Biochemist: The target is phosphoribosyl-ATP pyrophosphatase from Methanomicrobiales: MTDAKVFDELWQVICERAASESLEKSYVRHLLFHEKGIDKSLEKVGEEAVEFILAAKNGVSEKTVGEAADLIFHMMVALKAADVDFDLVEEELAVRRAGMHLHD

The starting nanobody, numbered sequentially along its chain, is: QVQLQESGGGLVQPGGSLRLSCAASGRTFSHRLMSWFRQAPGKEREFVAVATKGNRDTFYADSVQGRFTVSRDDAKNTVYLQMNSLKPEDTAVYYCAISEPYNLFDEADYWGQGTQVTVSS

This is the structural model for those sequences.
Amino acid sequence: MTDAKVFDELWQVICERAASESLEKSYVRHLLFHEKGIDKSLEKVGEEAVEFILAAKNGVSEKTVGEAADLIFHMMVALKAADVDFDLVEEELAVRRAGMHLHD
Amino acid sequence: QVQLQESGGGLVQPGGSLRLSCAASGRTFSHRLMSWFRQAPGKEREFVAVATKGNRDTFYADSVQGRFTVSRDDAKNTVYLQMNSLKPEDTAVYYCAISEPYNLFDEADYWGQGTQVTVSS
């Protein structure tokens, strides 16, 4: 309960909503099953990225944090739309941190 | 703490129009969804419409698609519901709600007290 990282918890909720039967009650499902297909989720990533850039450039710390959170959330939804597990992104970052290289 | 107050309900003839407003007071965050629900006597509360920040996305229940328009003014922390071509079946108490994008709409953090809409001759 209290030991789970917030990103893992958020990813779990996104997966649960993707499997949910109720489209009308879930924003995540509205994105994932939009008539534009994956393009809807990709558009949201672009929109939130621009919002984050503007907030950061304008120097408004509280707004910058909010836009960063929005961007991360929509990126996770886009990963779900692309059928890519967020754990693979985490593993990729962990490999990079360990300094492992295929070519020494 | 956020408090929600709906207004604009009333009695209207079939085919008429009404515009509901819901003002949020207290600390709010634009990333949250602002939505409308309605409940007719003896029935479960049902989803009507939802708007995301800046009106970037709006979604509607099939029963109101094309007749109702949701919009929000984030500067005023207010969501609106423009109801056109009203039918007797639209008679209900209308509630606004604020929820996190990853929750079901009816798992809202905050609910208003409701405003009555009656469509009758």
């Amino acid at each position: 309960m209290t030991d789970a990282k917030v990103f893992d918890e958020l990813w779990q909720v996104i997966c649960e909503r993707a499997a949910s039967e109720s489209l009308e009650k879930s924003y995540v499902r509205h994105l994932l099953f939009h008539e534009k297909g994956i393009d809807k989720s990709l558009e949201k990533v672009g929109e939130e990225a621009v919002e984050f850039i503007l907030a950061a450039k304008n120097g408004v710390s509280e707004k910058t944090v909010g836009e960063a959170a929005d961007l991360i959330f929509h990126m996770m939804v886009a990963l779900k739309a692309a059928d890519v597990d967020f754990d693979l992104v985490e593993e990729e970052l962990a490999v990079r941190r360990a300094g492992m290289h295929l070519h020494d | 703490q956020v408090q929600l107050q709906e207004s604009g309900g009333g009695l209207v003839q079939p085919g008429g129009s009404l515009r509901l407003s819901c003002a949020a007071s207290g600390r709010t965050f634009s990333h949250r969804l602002m939505s409308w629900f309605r409940q007719a006597p003896g029935k479960e509360r049902e989803f009507v419409a939802v708007a995301t920040k800046g009106n970037r996305d709006t979604f509607y229940a099939d029963s109101v698609q094309g007749r109702f328009t949701v919009s929000r003014d984030d500067a005023k922390n207010t969501v609106y519901l423009q109801m056109n071509s009203l039918k007797p079946e639209d008679t209900a108490v209308y509630y606004c709600a604020i929820s996190e994008p990853y929750n079901l709409f009816d798992e809202a953090d905050y609910w208003g007290q409701g405003t009555q809409v009656t469509v009758s001759s």

Structural biologist: All structures and effects on binding here are computed, not measured.

Biochemist: The first step is F105L, in CDR3. How does it fare?

Structural biologist: It is favored by the calculation and becomes the baseline. Phe105 lies against the target's Glu24, Lys25, Ser26, Tyr27 and His30. Leucine keeps only the packing and backbone hydrogen bond with Lys25, while binder Phe59 gains contact with target His34. The smaller side chain may fit this target loop more comfortably.

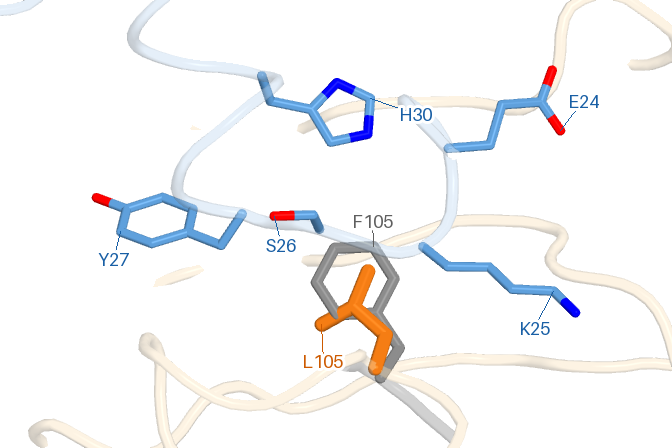
F105L is shown with the old side chain gray, the new one orange, and target Glu24, Lys25, Ser26, Tyr27 and His30 blue. Here and below, any dashes link polar atoms that lie close in one sampled model; the discussion ignores those that don't recur across predictions.

Biochemist: What about P101T, in the same loop?

Structural biologist: It is disfavored, so proline stays. Both residues rest on target Tyr27 and Phe73. Elsewhere, binder His31 and Arg56 gain contacts, while Arg27 loses its salt bridge to target Glu62. A polar hydroxyl may suit that aromatic surface poorly.

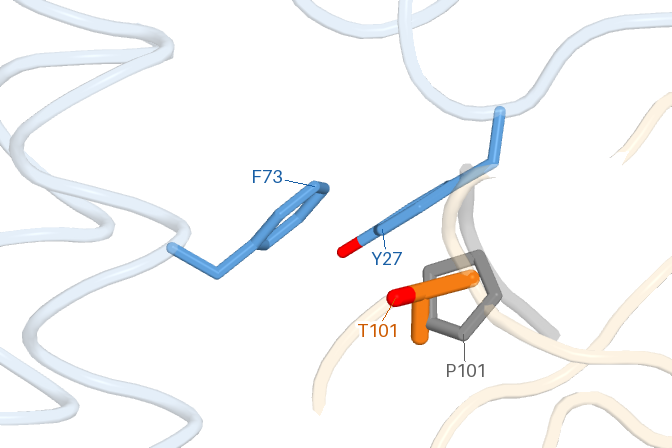
P101T is shown beside target Tyr27 and Phe73.

Biochemist: And reversing a CDR3 charge with D106R?

Structural biologist: Predicted binding is about the same, and the baseline stands. Aspartate pairs with target Lys25, whereas arginine pairs with neighboring Glu24, so one salt bridge seems to replace another.

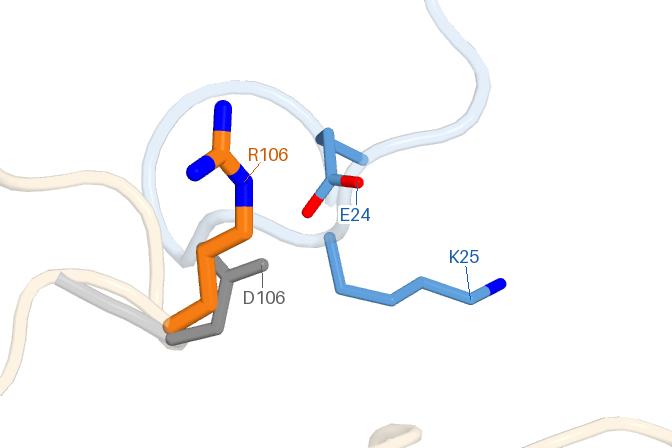
D106R is shown with target Glu24 and Lys25.

Biochemist: What does R56G do in CDR2?

Structural biologist: The model finds it much less likely to bind, and it is dropped. Arg56 lies against target Glu51 and forms a salt bridge with it, while glycine makes no lasting contact. Leaving this acidic helix without a partner, or loosening CDR2, could explain the cost.

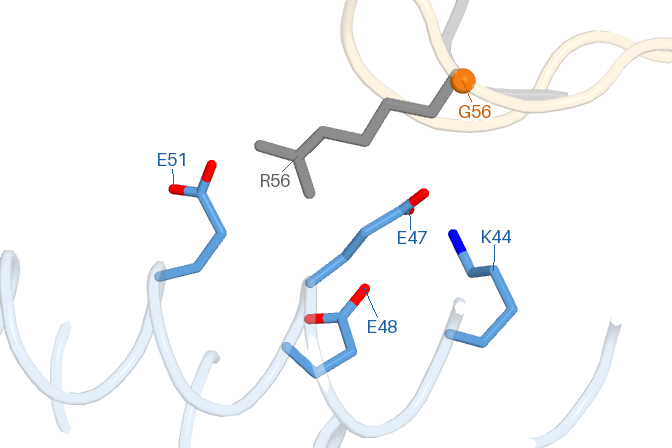
R56G is shown facing target Lys44, Glu47, Glu48 and Glu51.

Biochemist: Next is R27F+Y102R+L104I, spanning CDR1 and CDR3.

Structural biologist: The calculation strongly disfavors it, so none is kept. Phe27 loses the salt bridge to target Glu62. Ile104 still touches target Arg17 and Lys25, and Arg102 retains tyrosine's contacts with target Leu10, Phe73 and Arg17. A charge against the greasy Leu10 and Phe73 may be costly, but this step cannot separate the substitutions.

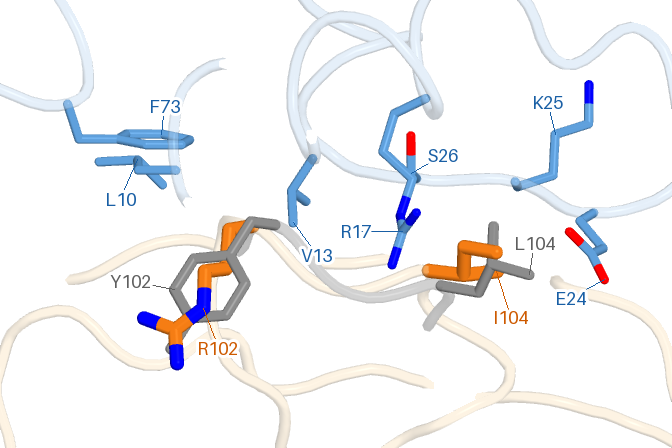
Y102R and L104I are shown with target Leu10, Arg17, Lys25 and Phe73.

Biochemist: How about Y102M alone?

Structural biologist: It comes out about even, and tyrosine stays. Methionine gives up target Phe73 but keeps Leu10 and the backbone hydrogen bond to Arg17, suggesting that another hydrophobic side chain can serve here.

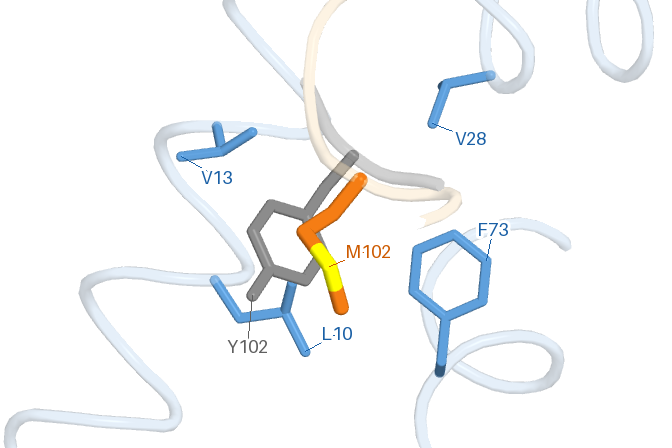
Y102M is shown among target Leu10, Val13, Val28 and Phe73.

Biochemist: And R56H?

Structural biologist: The model sees little difference, so arginine remains. Histidine trades the salt bridge with target Glu51 for packing and a hydrogen bond with Glu47. Taken with the glycine result, this suggests that reaching the acidic patch matters more than carrying a full positive charge.

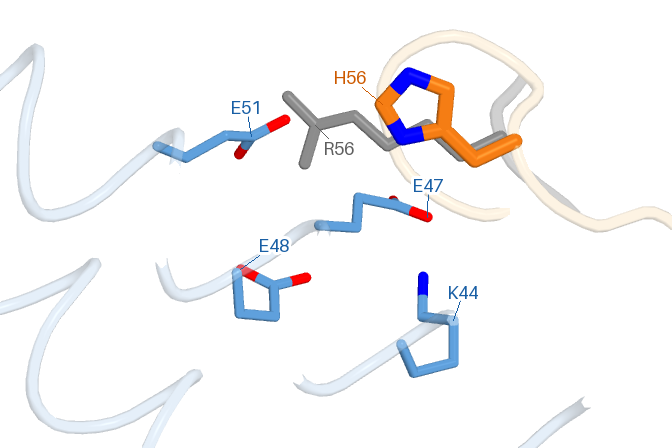
R56H is shown with target Lys44, Glu47, Glu48 and Glu51.

Biochemist: What happens with R27M, in CDR1?

Structural biologist: Predicted binding holds steady, and the baseline is unchanged. The salt bridge to target Glu62 disappears with nothing in its place. It therefore looks dispensable, and is an unlikely explanation for the earlier setbacks.

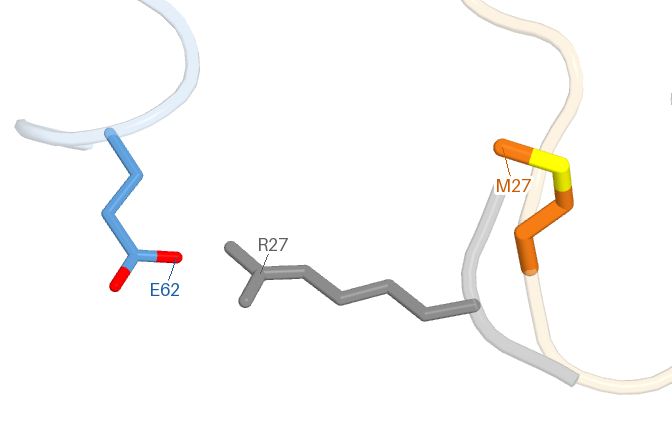
R27M is shown near target Glu62.

Biochemist: And L33F, also in CDR1?

Structural biologist: That is strongly disfavored and discarded. Either side chain meets target Tyr27, but with phenylalanine the surrounding contacts shift: binder Phe47 moves from target Glu24 to Lys25, and binder Phe59 leaves target His34. The ring may be too bulky, nudging the nanobody out of position.

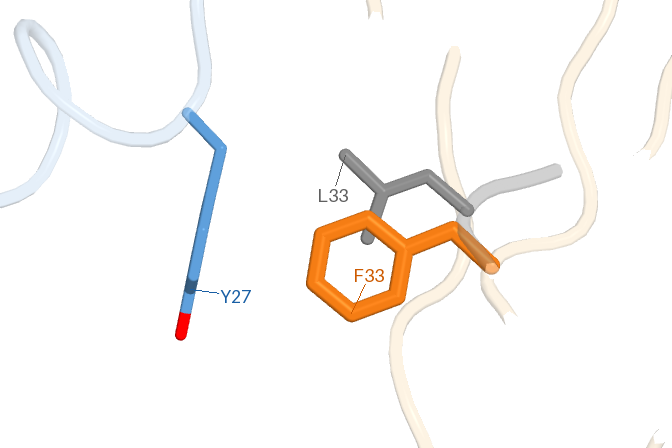
L33F is shown against target Tyr27.

Biochemist: What about L33F+T52S+L105I, across all three CDRs?

Structural biologist: By the model it is far less likely to bind, and the baseline stays. Phe33 still meets target Tyr27, but Ser52 loses threonine's contact with that ring. Ile105 keeps the interactions with target Lys25 and adds Ser26. L33F could account for the result by itself, leaving the others' effects unclear.

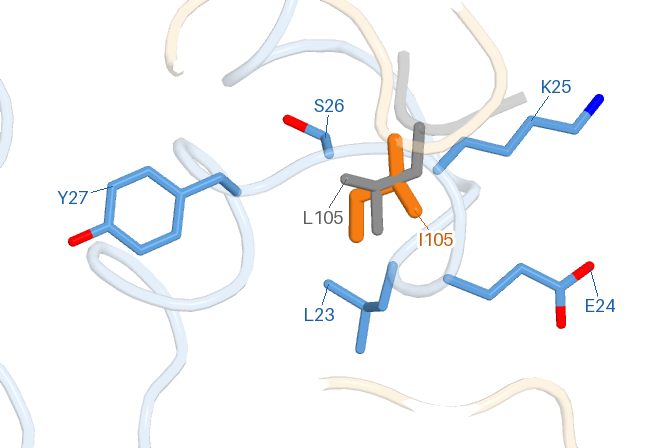
L105I is shown along target Leu23, Glu24, Lys25, Ser26 and Tyr27.

Biochemist: Then comes Y102W+D106G+E107D, all in CDR3.

Structural biologist: The calculation favors it, and all three enter the baseline. Trp102 keeps tyrosine's contacts and also reaches target Val13. Gly106 gives up the salt bridge to target Lys25, and Asp107 loses glutamate's glancing contact with target Arg17. The larger ring plausibly covers the hydrophobic patch better, although no substitution can be credited alone.

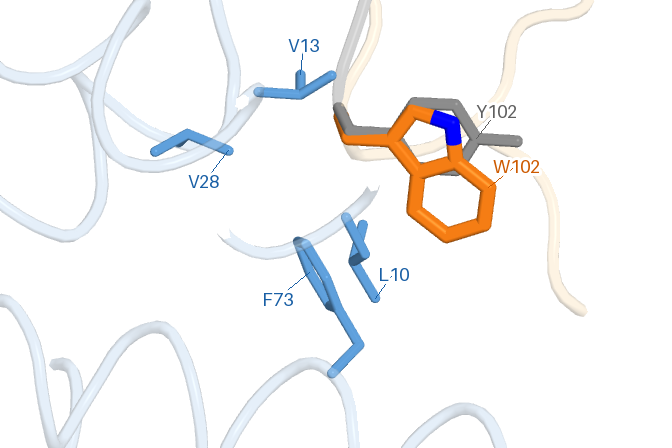
Y102W is shown among target Leu10, Val13, Val28 and Phe73.

Biochemist: How does S30I do, in CDR1?

Structural biologist: It is more likely to bind, by the model, and is carried forward. Neither serine nor isoleucine touches the target consistently, so the contacts don't explain the gain.

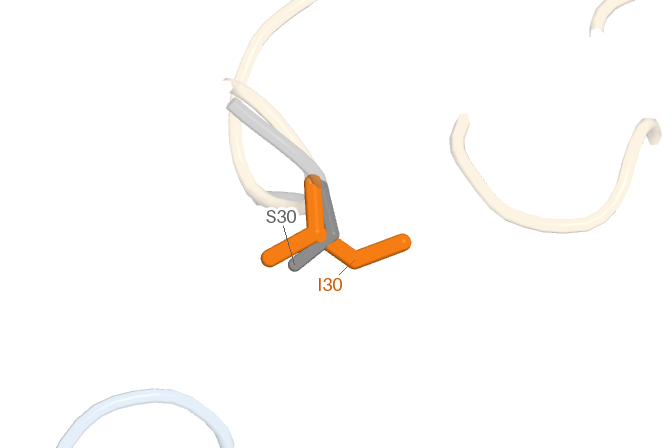
S30I is shown with no target residue close enough to draw.

Biochemist: And L105P?

Structural biologist: The calculation disfavors it, so leucine stays. Proline lies along target Glu24, Lys25 and Ser26, and other binder residues pick up Lys25, but the backbone hydrogen bond from position 105 is gone. Phenylalanine, leucine and isoleucine all make that bond, so proline's lack of an amide hydrogen is a likely cause.

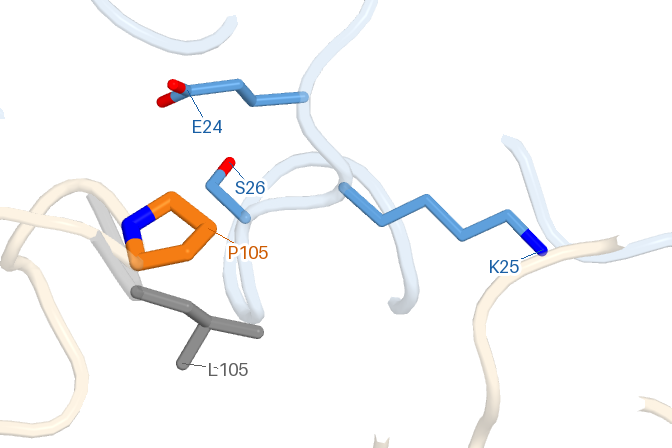
L105P is shown beside target Glu24, Lys25 and Ser26.

Biochemist: What of N103G, in CDR3?

Structural biologist: It is essentially neutral and isn't adopted. Asparagine only brushes target Arg17 and Ser26, and glycine's contacts are similarly faint, so this side chain seems to contribute little.

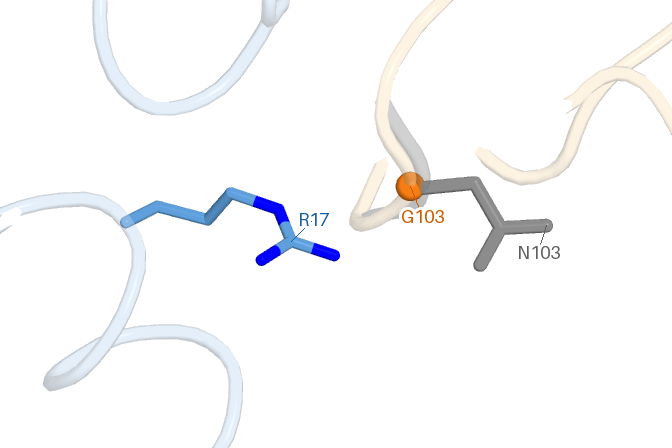
N103G is shown near target Arg17.

Biochemist: How does F59P+N103D+L105I compare?

Structural biologist: It is disfavored and set aside. In CDR2, Pro59 keeps target His30 but loses phenylalanine's contact with Tyr27. Asp103 only grazes target Arg17, and Ile105 again adds target Ser26. Lost aromatic packing may be responsible, though it isn't isolated here.

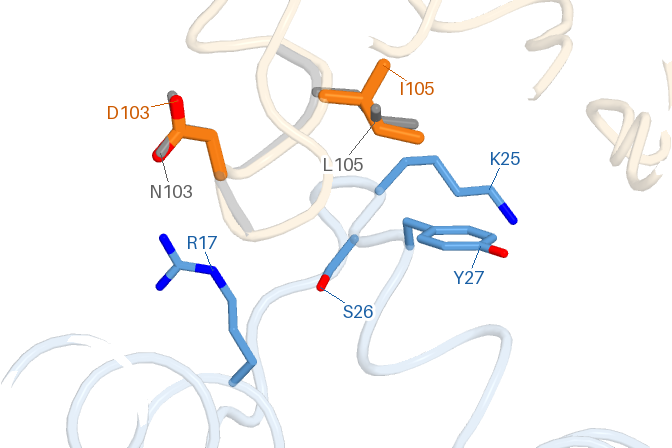
L105I and N103D are shown with target Arg17, Lys25, Ser26 and Tyr27.

Biochemist: And K53Y+D57T+F59W, all in CDR2?

Structural biologist: The model makes it much less likely to bind, so the baseline stands. Tyr53 loses lysine's salt bridges to target Glu48, Glu67 and Asp70, and Thr57 loses aspartate's to target Lys40 and Lys44. Trp59 still covers target Tyr27 and His30. Although binder Arg56 picks up Glu48 and Glu67, the lost charge pairing probably outweighs that; the individual shares are unknown.

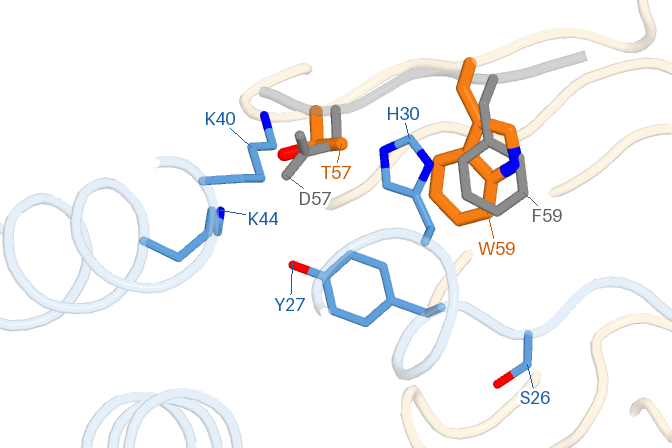
D57T and F59W are shown with target Tyr27, His30, Lys40 and Lys44.

Biochemist: What does R32Y do, in CDR1?

Structural biologist: The prediction hardly moves, and arginine stays. Neither residue has a stable contact with the target.

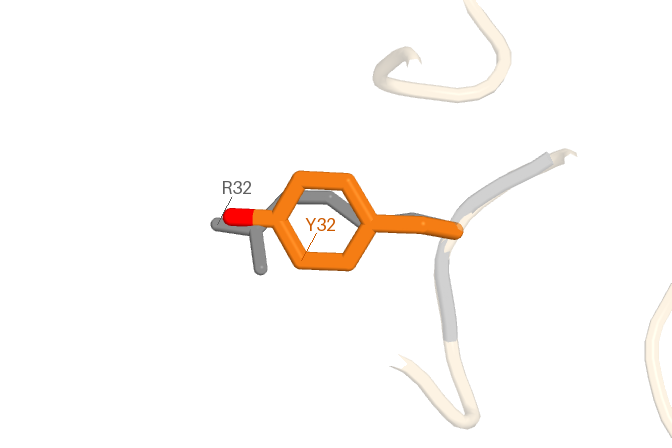
R32Y is shown without target residues, as none lies close enough.

Biochemist: And P101F?

Structural biologist: It is about level with the baseline, so proline remains. Phenylalanine keeps target Tyr27 and Phe73 and adds Asp70 and His74, with no predicted benefit. Alongside the threonine result, this suggests that nonpolar character matters more here than size.

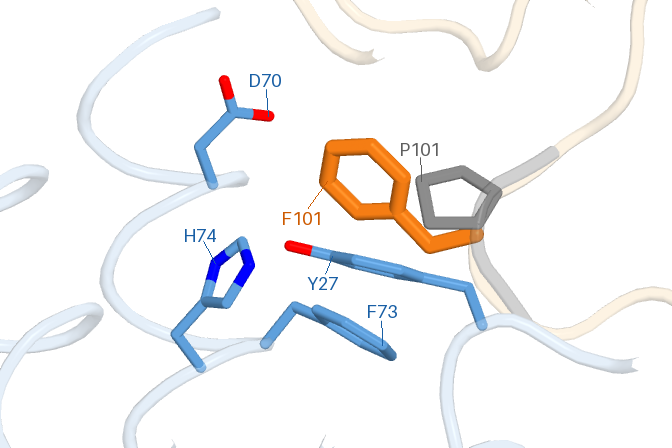
P101F is shown with target Tyr27, Asp70, Phe73 and His74.

Biochemist: Which design is best overall?

Structural biologist: The one carrying S30I+Y102W+F105L+D106G+E107D, which the calculation favors by a large margin over the start, with a confidently predicted interface. Its sequence is: QVQLQESGGGLVQPGGSLRLSCAASGRTFIHRLMSWFRQAPGKEREFVAVATKGNRDTFYADSVQGRFTVSRDDAKNTVYLQMNSLKPEDTAVYYCAISEPWNLLGDADYWGQGTQVTVSS

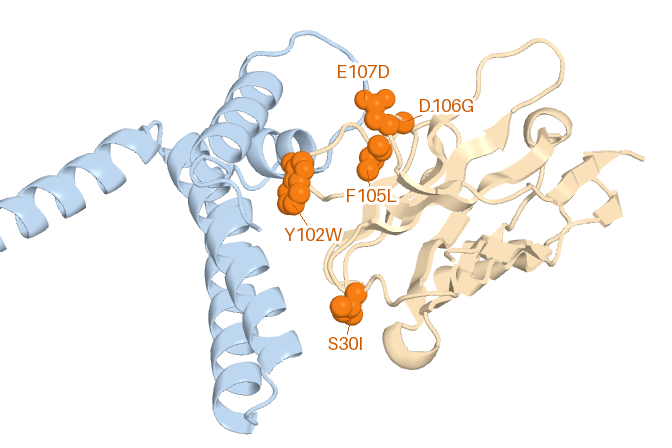
The final complex is shown with the target pale blue, the binder pale orange, and side chains differing from the start as orange spheres.

Biochemist: So what does this target want from a binder?

Structural biologist: The predictions favor complementary charges in CDR2: Lys53 against target Glu48, Glu67 and Asp70, Asp57 against target Lys40 and Lys44, and arginine or histidine at position 56 to reach the nearby glutamates. They also favor close packing around target Tyr27, supplied by binder Leu33, Thr52, Phe59 and a nonpolar residue at 101.

In CDR3, they favor a large hydrophobic residue at 102 for the patch around target Leu10 and Phe73, and leucine at 105 with its backbone bonded to target Lys25. Salt bridges from binder positions 27 and 106 appear optional.

The substitutions to avoid are phenylalanine at 33, glycine at 56, threonine at 101 and proline at 105. Arginine at 102, proline at 59 and removing the charges at 53 and 57 also look risky, though that evidence comes only from combined substitutions.